The target is the general stress protein CsbD, from the Terrabacteria group.

Target sequence: MFKPEMIRDHWTTVQPKLREIWPNLSEQDVQVINGDAELLVTKVREKYNSISRDEIFSKLATYLPVQPVTSVR

Starting binder: SPALKAMLAELKKLRKEADALYKRKKGAIKRAGLEDEWDDIMSRLEMLIGRLAKRLAAGQTEYIDLIQKAQNAFVADFTALMKKVEALPN

Here is the predicted structure of the unmutated complex.
């Protein structure tokens, strides 16, 4: 599990991946998120209502420098 | 913005309530293995407070409906954890 602030800190890496992982997100949705992990979760769940917060972060973790000591869990 | 002020006040009230509960239930939280869940909810709370404070100071009201939706989801998670912790034996 990674820390949500990593999304903000690595937004330039995450931003182009969002619509690749979740094609139902619009470009405006990505702009609105703007590095905010809670808005990211909210927007993804609006379009994919069965996915959990943890599943969302798990998918993003593959694109981030996640280490065990920086994980919230 | 009255909406942002109300949202921020709600979160600050929740923080005060959580701090008081933690002082009473710290040992029970640790014995029940809820320390990580507690730390997660409090980290999320502090991040939300910081975001609202920045927006309020900057006069930024864009996407307030989305921000409110995100806060409502957090409050549901927060309330569920506080209820679980209240039920723990001391």
């Amino acid at each position: 599990m990674f820390k949500p602030e990593m999304i903000r800190d690595h937004w330039t890496t995450v931003q182009p991946k969002l619509r690749e992982i979740w094609p139902n997100l619009s470009e405006q949705d990505v702009q609105v998120i703007n590095g905010d992990a809670e808005l990211l979760v909210t927007k993804v769940r609006e379009k994919y209502n069965s996915i959990s917060r943890d599943e969302i972060f798990s998918k993003l973790a593959t694109y981030l420098p996640v280490q065990p000591v920086t994980s919230v869990r | 913005s009255p909406a942002l002020k109300a949202m921020l006040a709600e979160l600050k009230k929740l923080r005060k309530e959580a701090d008081a509960l933690y002082k009473r239930k710290k040992g029970a939280i640790k014995r029940a293995g809820l320390e990580d869940e507690w730390d997660d909810i409090m980290s999320r709370l502090e991040m939300l407070i910081g975001r609202l404070a920045k927006r309020l100071a900057a006069g930024q009201t864009e996407y307030i409906d989305l921000i409110q939706k995100a806060q409502n989801a957090f409050v549901a998670d927060f309330t569920a954890l506080m209820k679980k912790v209240e039920a723990l034996p001391n």

All structures and binding effects described here, however plausible, are computed predictions and not measurements.

## Round 1: Arg44, Tyr63, Leu66

Problem: Is the p.Arg44Glu/p.Tyr63Arg/p.Leu66Gln variant a poorer predicted binder than the template, meaning the best design so far? Binder Arg44 (helix 2) forms a salt bridge with target Glu38 and lies against the like-charged target Arg53. The binder's loop residue Tyr63 touches target Val32, and its Leu66 (helix 3) rests on target Leu39, Thr42 and Lys43.

Solution: Yes, a poorer predicted binder, so the starting design remains the template. No reliable binding pose emerges. Glutamate may repel target Glu38, and glutamine may suit the leucine's nonpolar contacts badly, but the effects cannot be separated.

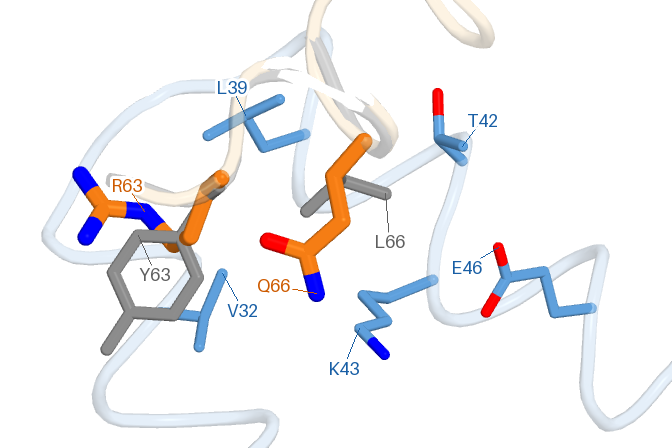
Replacements p.Leu66Gln/p.Tyr63Arg overlaid on the template's pose near target Val32, Leu39, Thr42 and Lys43, with old side chains gray, new ones orange and target residues blue. Only one of the repeated predictions is pictured each time, with dashes for its possible hydrogen bonds; some don't hold up in repeat predictions, and the text doesn't count them.

## Round 2: Arg44, Met47, Ile67

Problem: Does p.Arg44Pro/p.Met47Ser/p.Ile67Glu compromise predicted binding? Binder Arg44 pairs with target Glu38, while Met47 (helix 2) and Ile67 (helix 3) only graze target Glu5 and Leu39, respectively.

Solution: Yes, it compromises predicted binding, and the template stays. The complex becomes uncertain. Proline cannot form the salt bridge and tends to disrupt helices, making it a plausible contributor.

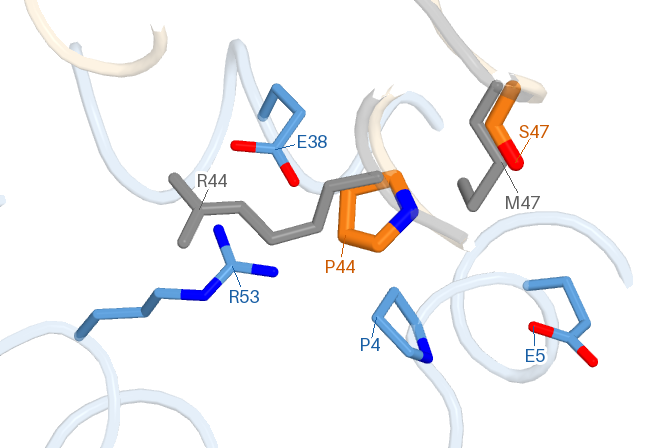
Replacements p.Arg44Pro/p.Met47Ser overlaid on the template's pose near target Pro4, Glu5, Glu38 and Arg53.

## Round 3: Tyr63

Problem: Would you expect p.Tyr63Asn to make a better or a worse binder? The binder's tyrosine lies against target Val32.

Solution: Neither; predicted binding stays comparable, and the template keeps its tyrosine. Asparagine also reaches target Val32, suggesting that this contact needs no aromatic ring.

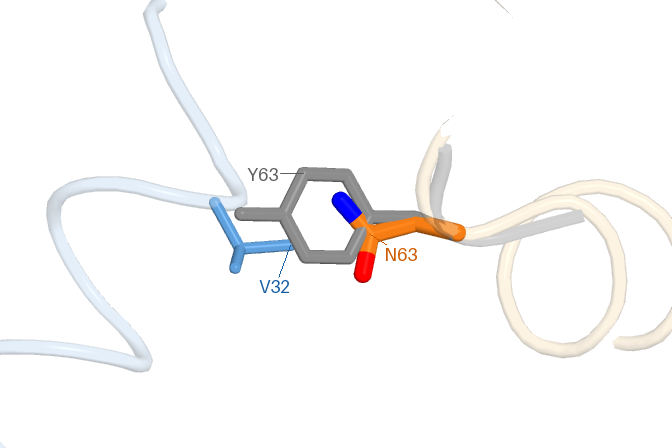
Replacement p.Tyr63Asn beside target Val32.

## Round 4: Tyr63, Leu66, Lys69

Problem: Is p.Tyr63Arg/p.Leu66Asp/p.Lys69Phe a poorer predicted binder? Binder Tyr63 meets target Val32, and Leu66 covers target Leu39, Thr42 and Lys43. Binder Lys69 (helix 3) touches target Thr42 and forms a salt bridge with target Glu46.

Solution: Yes, a poorer predicted binder, with no dependable pose; the template stands. Placing a charge against target Leu39 and giving up the salt bridge could both contribute.

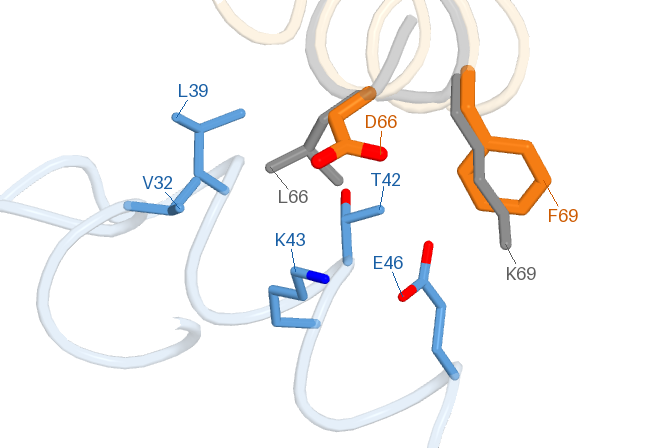
Replacements p.Leu66Asp/p.Lys69Phe overlaid on the template's pose near target Leu39, Thr42, Lys43 and Glu46.

## Round 5: Asp40

Problem: Does p.Asp40Asn compromise predicted binding? Binder Asp40, in helix 2, has no lasting contact with the target.

Solution: No, it is a large predicted improvement and becomes the template. Asn40 lies against target Met1 and hydrogen-bonds to the backbone of target Phe2. Other binder residues gain contacts too: Glu37 with target Met1, Arg44 with target Pro4, and Met47 with target Glu5. Unlike aspartate, asparagine is neutral and can donate hydrogen bonds, which probably helps settle the target's N-terminus against helix 2.

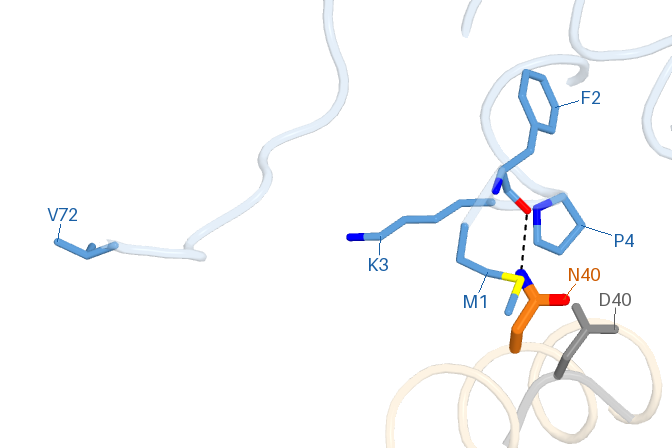
Replacement p.Asp40Asn beside target Met1, Phe2, Lys3 and Pro4.

## Round 6: Asn40, Leu48, Ile67

Problem: Is p.Asn40Asp/p.Leu48Met/p.Ile67Lys expected to bind better or worse? Binder Asn40 holds target Met1 and Phe2, Leu48 (helix 2) leans on target Glu38, and Ile67 brushes target Leu39.

Solution: Much worse, by prediction, so the template is retained. Met48 and Lys67 keep their predecessors' contacts, but Asp40 disengages. Binder Glu37 loses target Met1, binder Arg44 and Met47 lose target Pro4, and binder Arg51 nears the like-charged target Arg8. This broadly reverses round 5, implicating aspartate without clearing the other replacements.

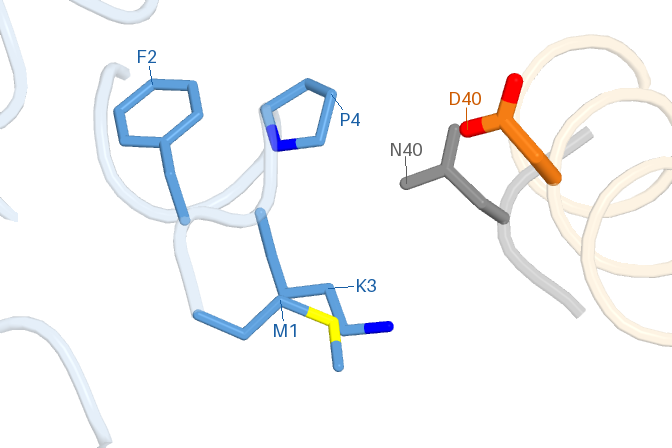
Replacement p.Asn40Asp beside target Met1, Phe2, Lys3 and Pro4.

## Round 7: Met47

Problem: Is p.Met47Lys a poorer predicted binder? In the template, the methionine nestles against target Pro4, Glu5 and Arg8.

Solution: Yes, a far poorer predicted binder, and Met47 stays. No trustworthy pose is found. Although lysine could pair with target Glu5, a flexible, nonpolar side chain probably fits better between the target's proline and its positive Arg8.

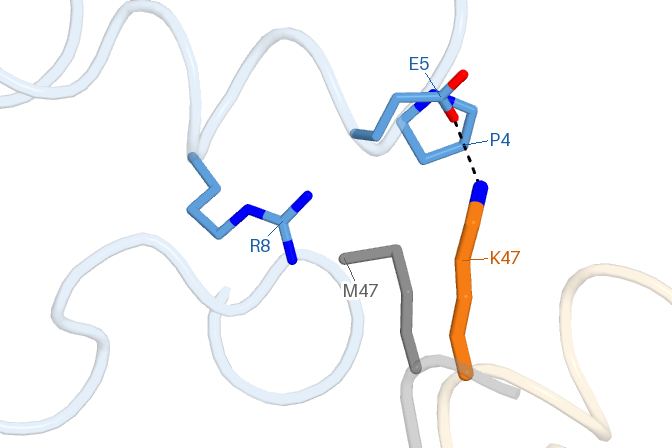
Replacement p.Met47Lys beside target Pro4, Glu5 and Arg8.

## Round 8: Tyr63

Problem: Does p.Tyr63Asn compromise predicted binding now that the template carries Asn40? Here the tyrosine touches target Val32 and also hydrogen-bonds to target Gln28.

Solution: No, it roughly matches the template in prediction and is not adopted. Asparagine keeps only the Val32 contact, so the hydrogen bond appears dispensable.

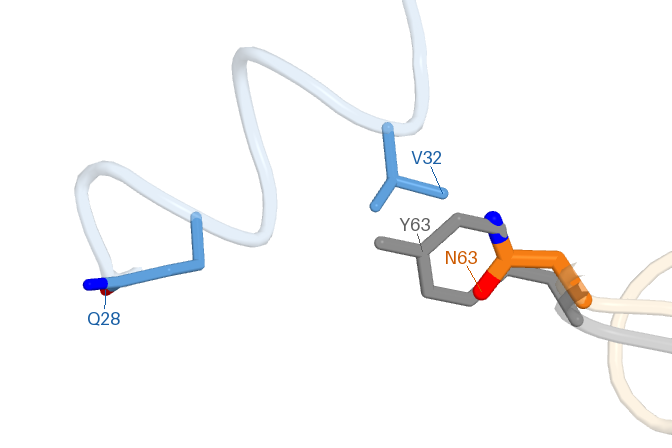
Replacement p.Tyr63Asn beside target Gln28 and Val32.

## Round 9: Glu37, Ser43, Tyr63

Problem: Should we expect a better or a worse binder from p.Glu37Phe/p.Ser43Lys/p.Tyr63Met? In binder helix 2, Glu37 touches target Met1 and Ser43 skims target Pro4 and Glu5. Binder Tyr63 contacts target Gln28 and Val32.

Solution: A much worse predicted binder, whose placement is uncertain; the template holds. A long lysine at position 43 might crowd the target's N-terminal region, but no replacement is isolated.

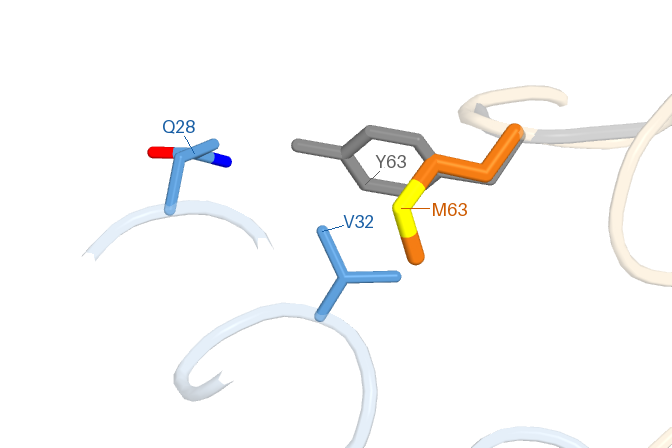
Replacement p.Tyr63Met overlaid on the template's pose near target Gln28 and Val32.

## Round 10: Arg44

Problem: Is p.Arg44Phe a poorer predicted binder? The binder's arginine lies against target Pro4 and Arg53 and forms a salt bridge with target Glu38.

Solution: Yes, a far poorer predicted binder, without a credible pose, so Arg44 stays. Phenylalanine removes both the charge clash with target Arg53 and the salt bridge. Arginine's reach and its pairing with target Glu38 apparently outweigh that repulsion.

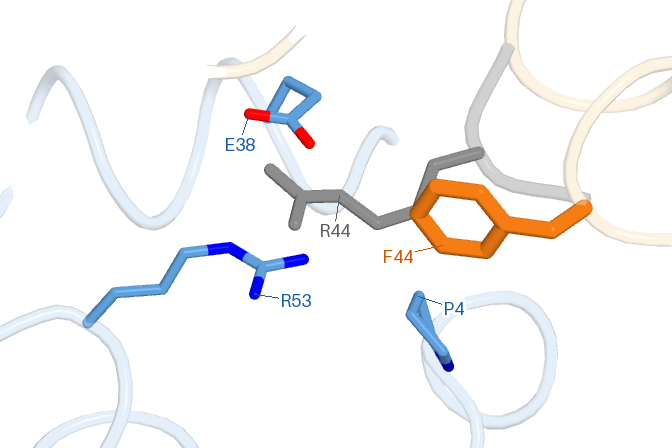
Replacement p.Arg44Phe beside target Pro4, Glu38 and Arg53.

## Round 11: Arg44, Leu66, Ala70

Problem: Does p.Arg44Trp/p.Leu66Trp/p.Ala70Leu compromise predicted binding? Binder Arg44 and Ala70 (helix 3) both touch target Glu38, while Leu66 sits on target Leu39, Thr42 and Lys43.

Solution: Yes, it severely compromises predicted binding, and the template is unchanged. No convincing complex forms. The salt bridge cannot survive, and three bulky hydrophobic side chains may overfill the interface.

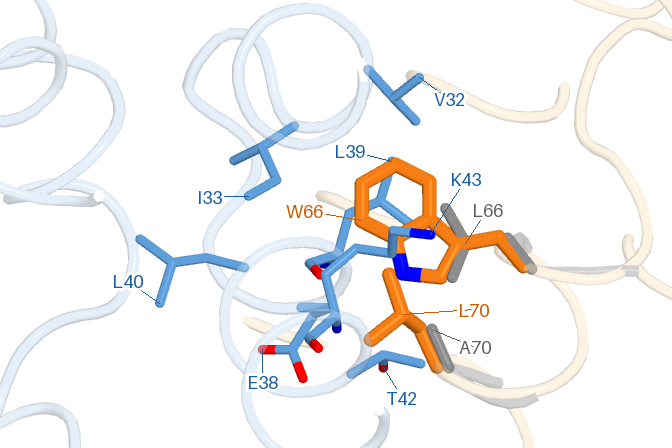
Replacements p.Leu66Trp/p.Ala70Leu overlaid on the template's pose near target Glu38, Leu39, Thr42 and Lys43.

## Round 12: Arg51, Ala70, Leu81

Problem: Would you predict better or worse binding for p.Arg51Ser/p.Ala70Asn/p.Leu81Phe? Binder Arg51 (helix 2) forms a salt bridge with target Asp36, Ala70 abuts target Glu38, and Leu81 (helix 3) makes no persistent target contact.

Solution: Much worse predicted binding, with no reliable pose; the template remains. Serine cannot replace the charge pair and asparagine may crowd target Glu38, though neither is tested alone.

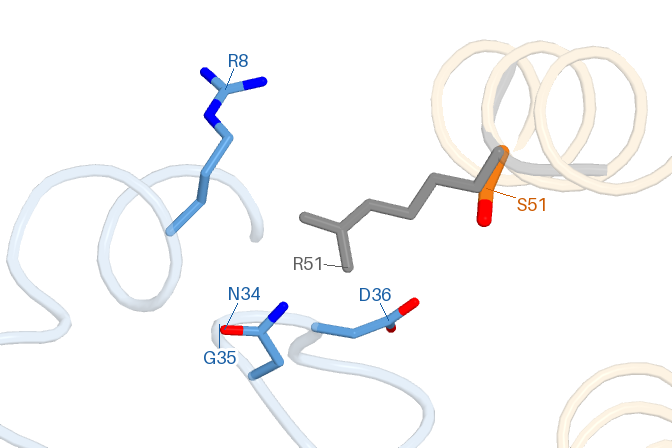
Replacement p.Arg51Ser overlaid on the template's pose near target Arg8 and Asp36.

## Round 13: Leu66

Problem: Is p.Leu66Arg a poorer predicted binder? The leucine rests on target Leu39, Thr42 and Lys43.

Solution: Yes, a far poorer predicted binder, so Leu66 stays. The pose becomes doubtful. This patch probably wants a fitted nonpolar side chain, whereas arginine is longer and brings positive charge toward target Lys43.

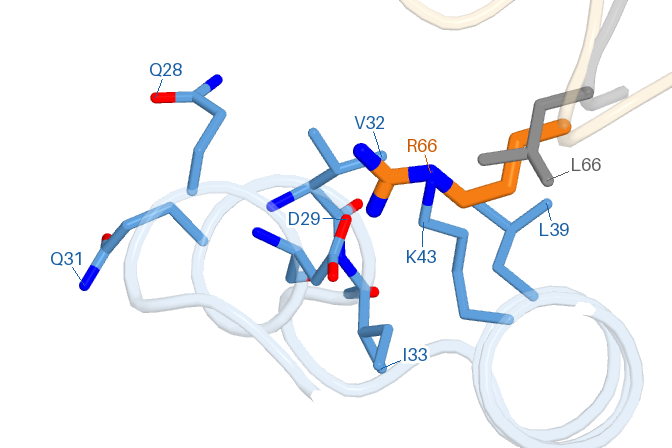
Replacement p.Leu66Arg overlaid on the template's pose near target Val32, Leu39 and Lys43.

## Round 14: Glu37, Arg51, Tyr63

Problem: Does p.Glu37Tyr/p.Arg51Lys/p.Tyr63Asn compromise predicted binding? Binder Glu37 touches target Met1, Arg51 pairs with target Asp36, and Tyr63 contacts target Gln28 and Val32.

Solution: No, it is a predicted improvement, and all three replacements enter the template. Tyr37 lies against target Met1, Lys51 preserves the salt bridge, and Asn63 keeps only the contact with target Val32. Since p.Tyr63Asn alone made little difference, the gain may come from the others, perhaps because a ring suits methionine, but their shares are unknown.

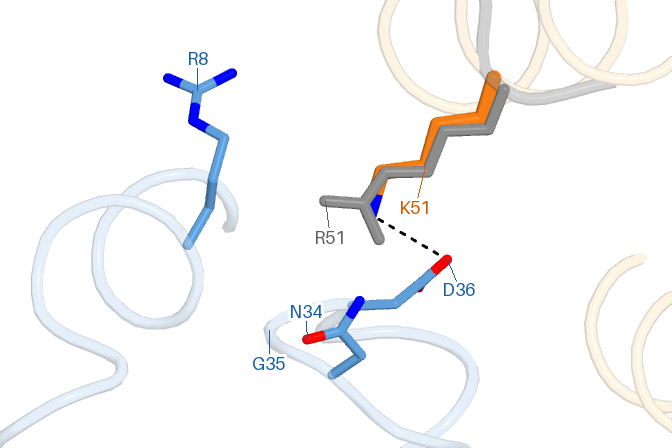
Replacement p.Arg51Lys beside target Arg8 and Asp36.

## Round 15: Ala53, Leu56, Thr79

Problem: Is p.Ala53Glu/p.Leu56Ile/p.Thr79Asn expected to make a better or a worse binder? Binder Ala53 and Leu56 (helix 2) and Thr79 (helix 3) all lack stable target contacts.

Solution: A much worse predicted binder, and the template is kept. The new residues do not engage the target either, so contacts leave this unexplained. An effect on the binder's own fold is possible.

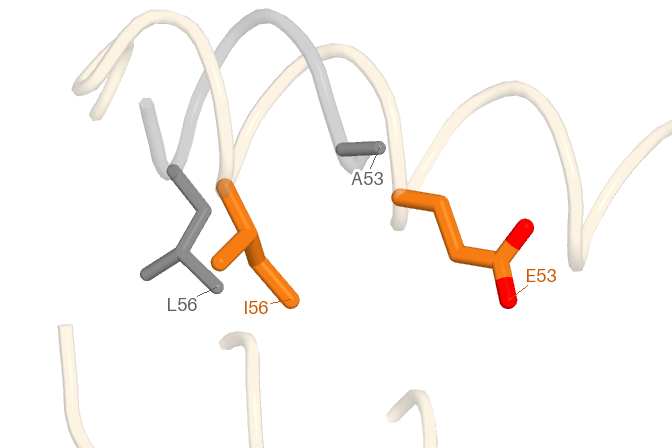
Replacements p.Ala53Glu/p.Leu56Ile, with no target residue near enough to draw.

## Round 16: Leu66

Problem: Is p.Leu66Val a poorer predicted binder? The leucine still covers target Leu39, Thr42 and Lys43.

Solution: Yes, a far poorer predicted binder, lacking a dependable pose; Leu66 stays. Valine is also nonpolar, but shorter and less suited to helices, so leucine's size and shape seem to matter alongside its hydrophobicity.

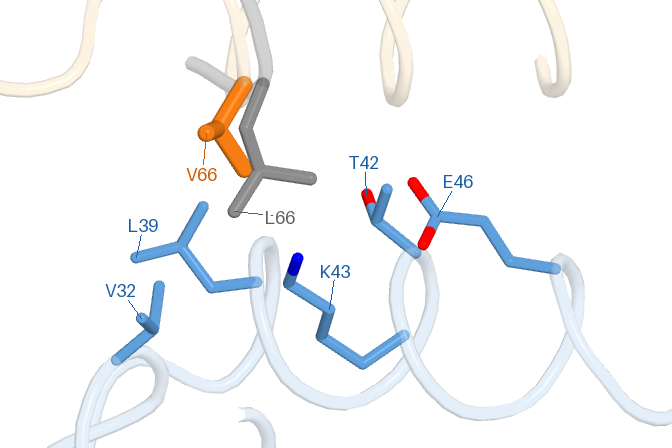
Replacement p.Leu66Val beside target Leu39, Thr42 and Lys43.

## Round 17: Arg44, Leu48, Ile67

Problem: Does p.Arg44Glu/p.Leu48Glu/p.Ile67Tyr compromise predicted binding? Binder Arg44 and Leu48 both contact target Glu38, the arginine through a salt bridge, and Ile67 grazes target Leu39.

Solution: Yes, it greatly compromises predicted binding, and the template stands. No clear pose emerges. Two new negative charges beside target Glu38 probably repel it, although tyrosine may also contribute.

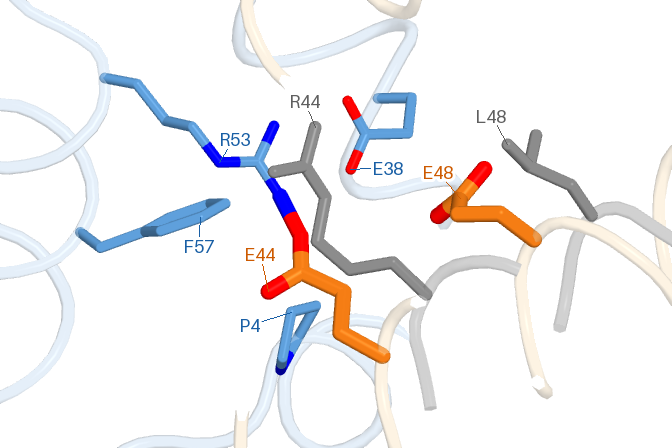
Replacements p.Arg44Glu/p.Leu48Glu beside target Pro4, Glu38 and Arg53.

## Round 18: Tyr37, Met47, Ala70

Problem: Would you expect p.Tyr37Glu/p.Met47Phe/p.Ala70Ser to bind better or worse? Binder Tyr37 lies against target Met1, Met47 against target Pro4 and Glu5, and Ala70 against target Glu38.

Solution: Much worse, by prediction, so the template is unchanged. Glu37 scarcely reaches target Met1, Phe47 keeps target Pro4 but trades Glu5 for Asp36, and Ser70 still meets target Glu38. Looser contact with the target's N-terminal region is a plausible cause, though no single replacement can be blamed.

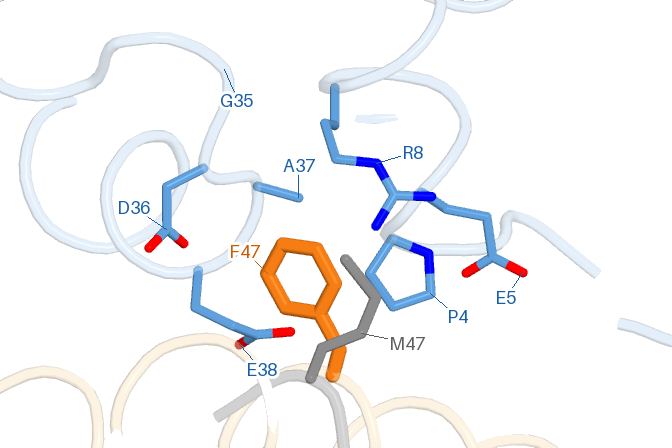
Replacement p.Met47Phe beside target Pro4, Glu5, Arg8 and Asp36.

## What the target wants

The best design is the template from round 14, carrying p.Glu37Tyr/p.Asp40Asn/p.Arg51Lys/p.Tyr63Asn. It is predicted to bind far better than the starting design, with a confidently modelled interface.

Final binder: SPALKAMLAELKKLRKEADALYKRKKGAIKRAGLEDYWDNIMSRLEMLIGKLAKRLAAGQTENIDLIQKAQNAFVADFTALMKKVEALPN

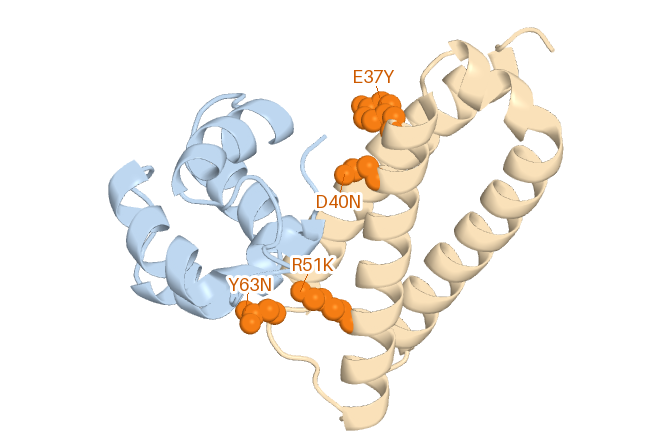
The final complex, with the target pale blue, the binder pale orange and side chains that differ from the start as orange spheres.

The predictions favor a binder whose helix 2 holds the target's N-terminal region. The clearest gain comes from neutral Asn40, which hydrogen-bonds to the backbone of target Phe2. Flexible Met47 suits target Pro4 and Glu5, and Tyr37 against target Met1 is favored on less direct evidence.

They also favor positive side chains facing the target's acidic residues: Arg44 for Glu38, lysine or arginine at 51 for Asp36, and Lys69 for Glu46. Of these, only Arg44 is tested alone. Binder position 66 prefers leucine against target Leu39, Thr42 and Lys43, while position 63 accepts tyrosine or asparagine. Nonpolar Leu48 and small Ala70 flank target Glu38, though both are varied only in combinations.

The predictions disfavor aspartate at binder position 40, phenylalanine at 44, lysine at 47, and arginine or valine at 66. More tentatively, they argue against acidic or bulky additions around target Glu38, and against assuming that positions away from the interface are free to change.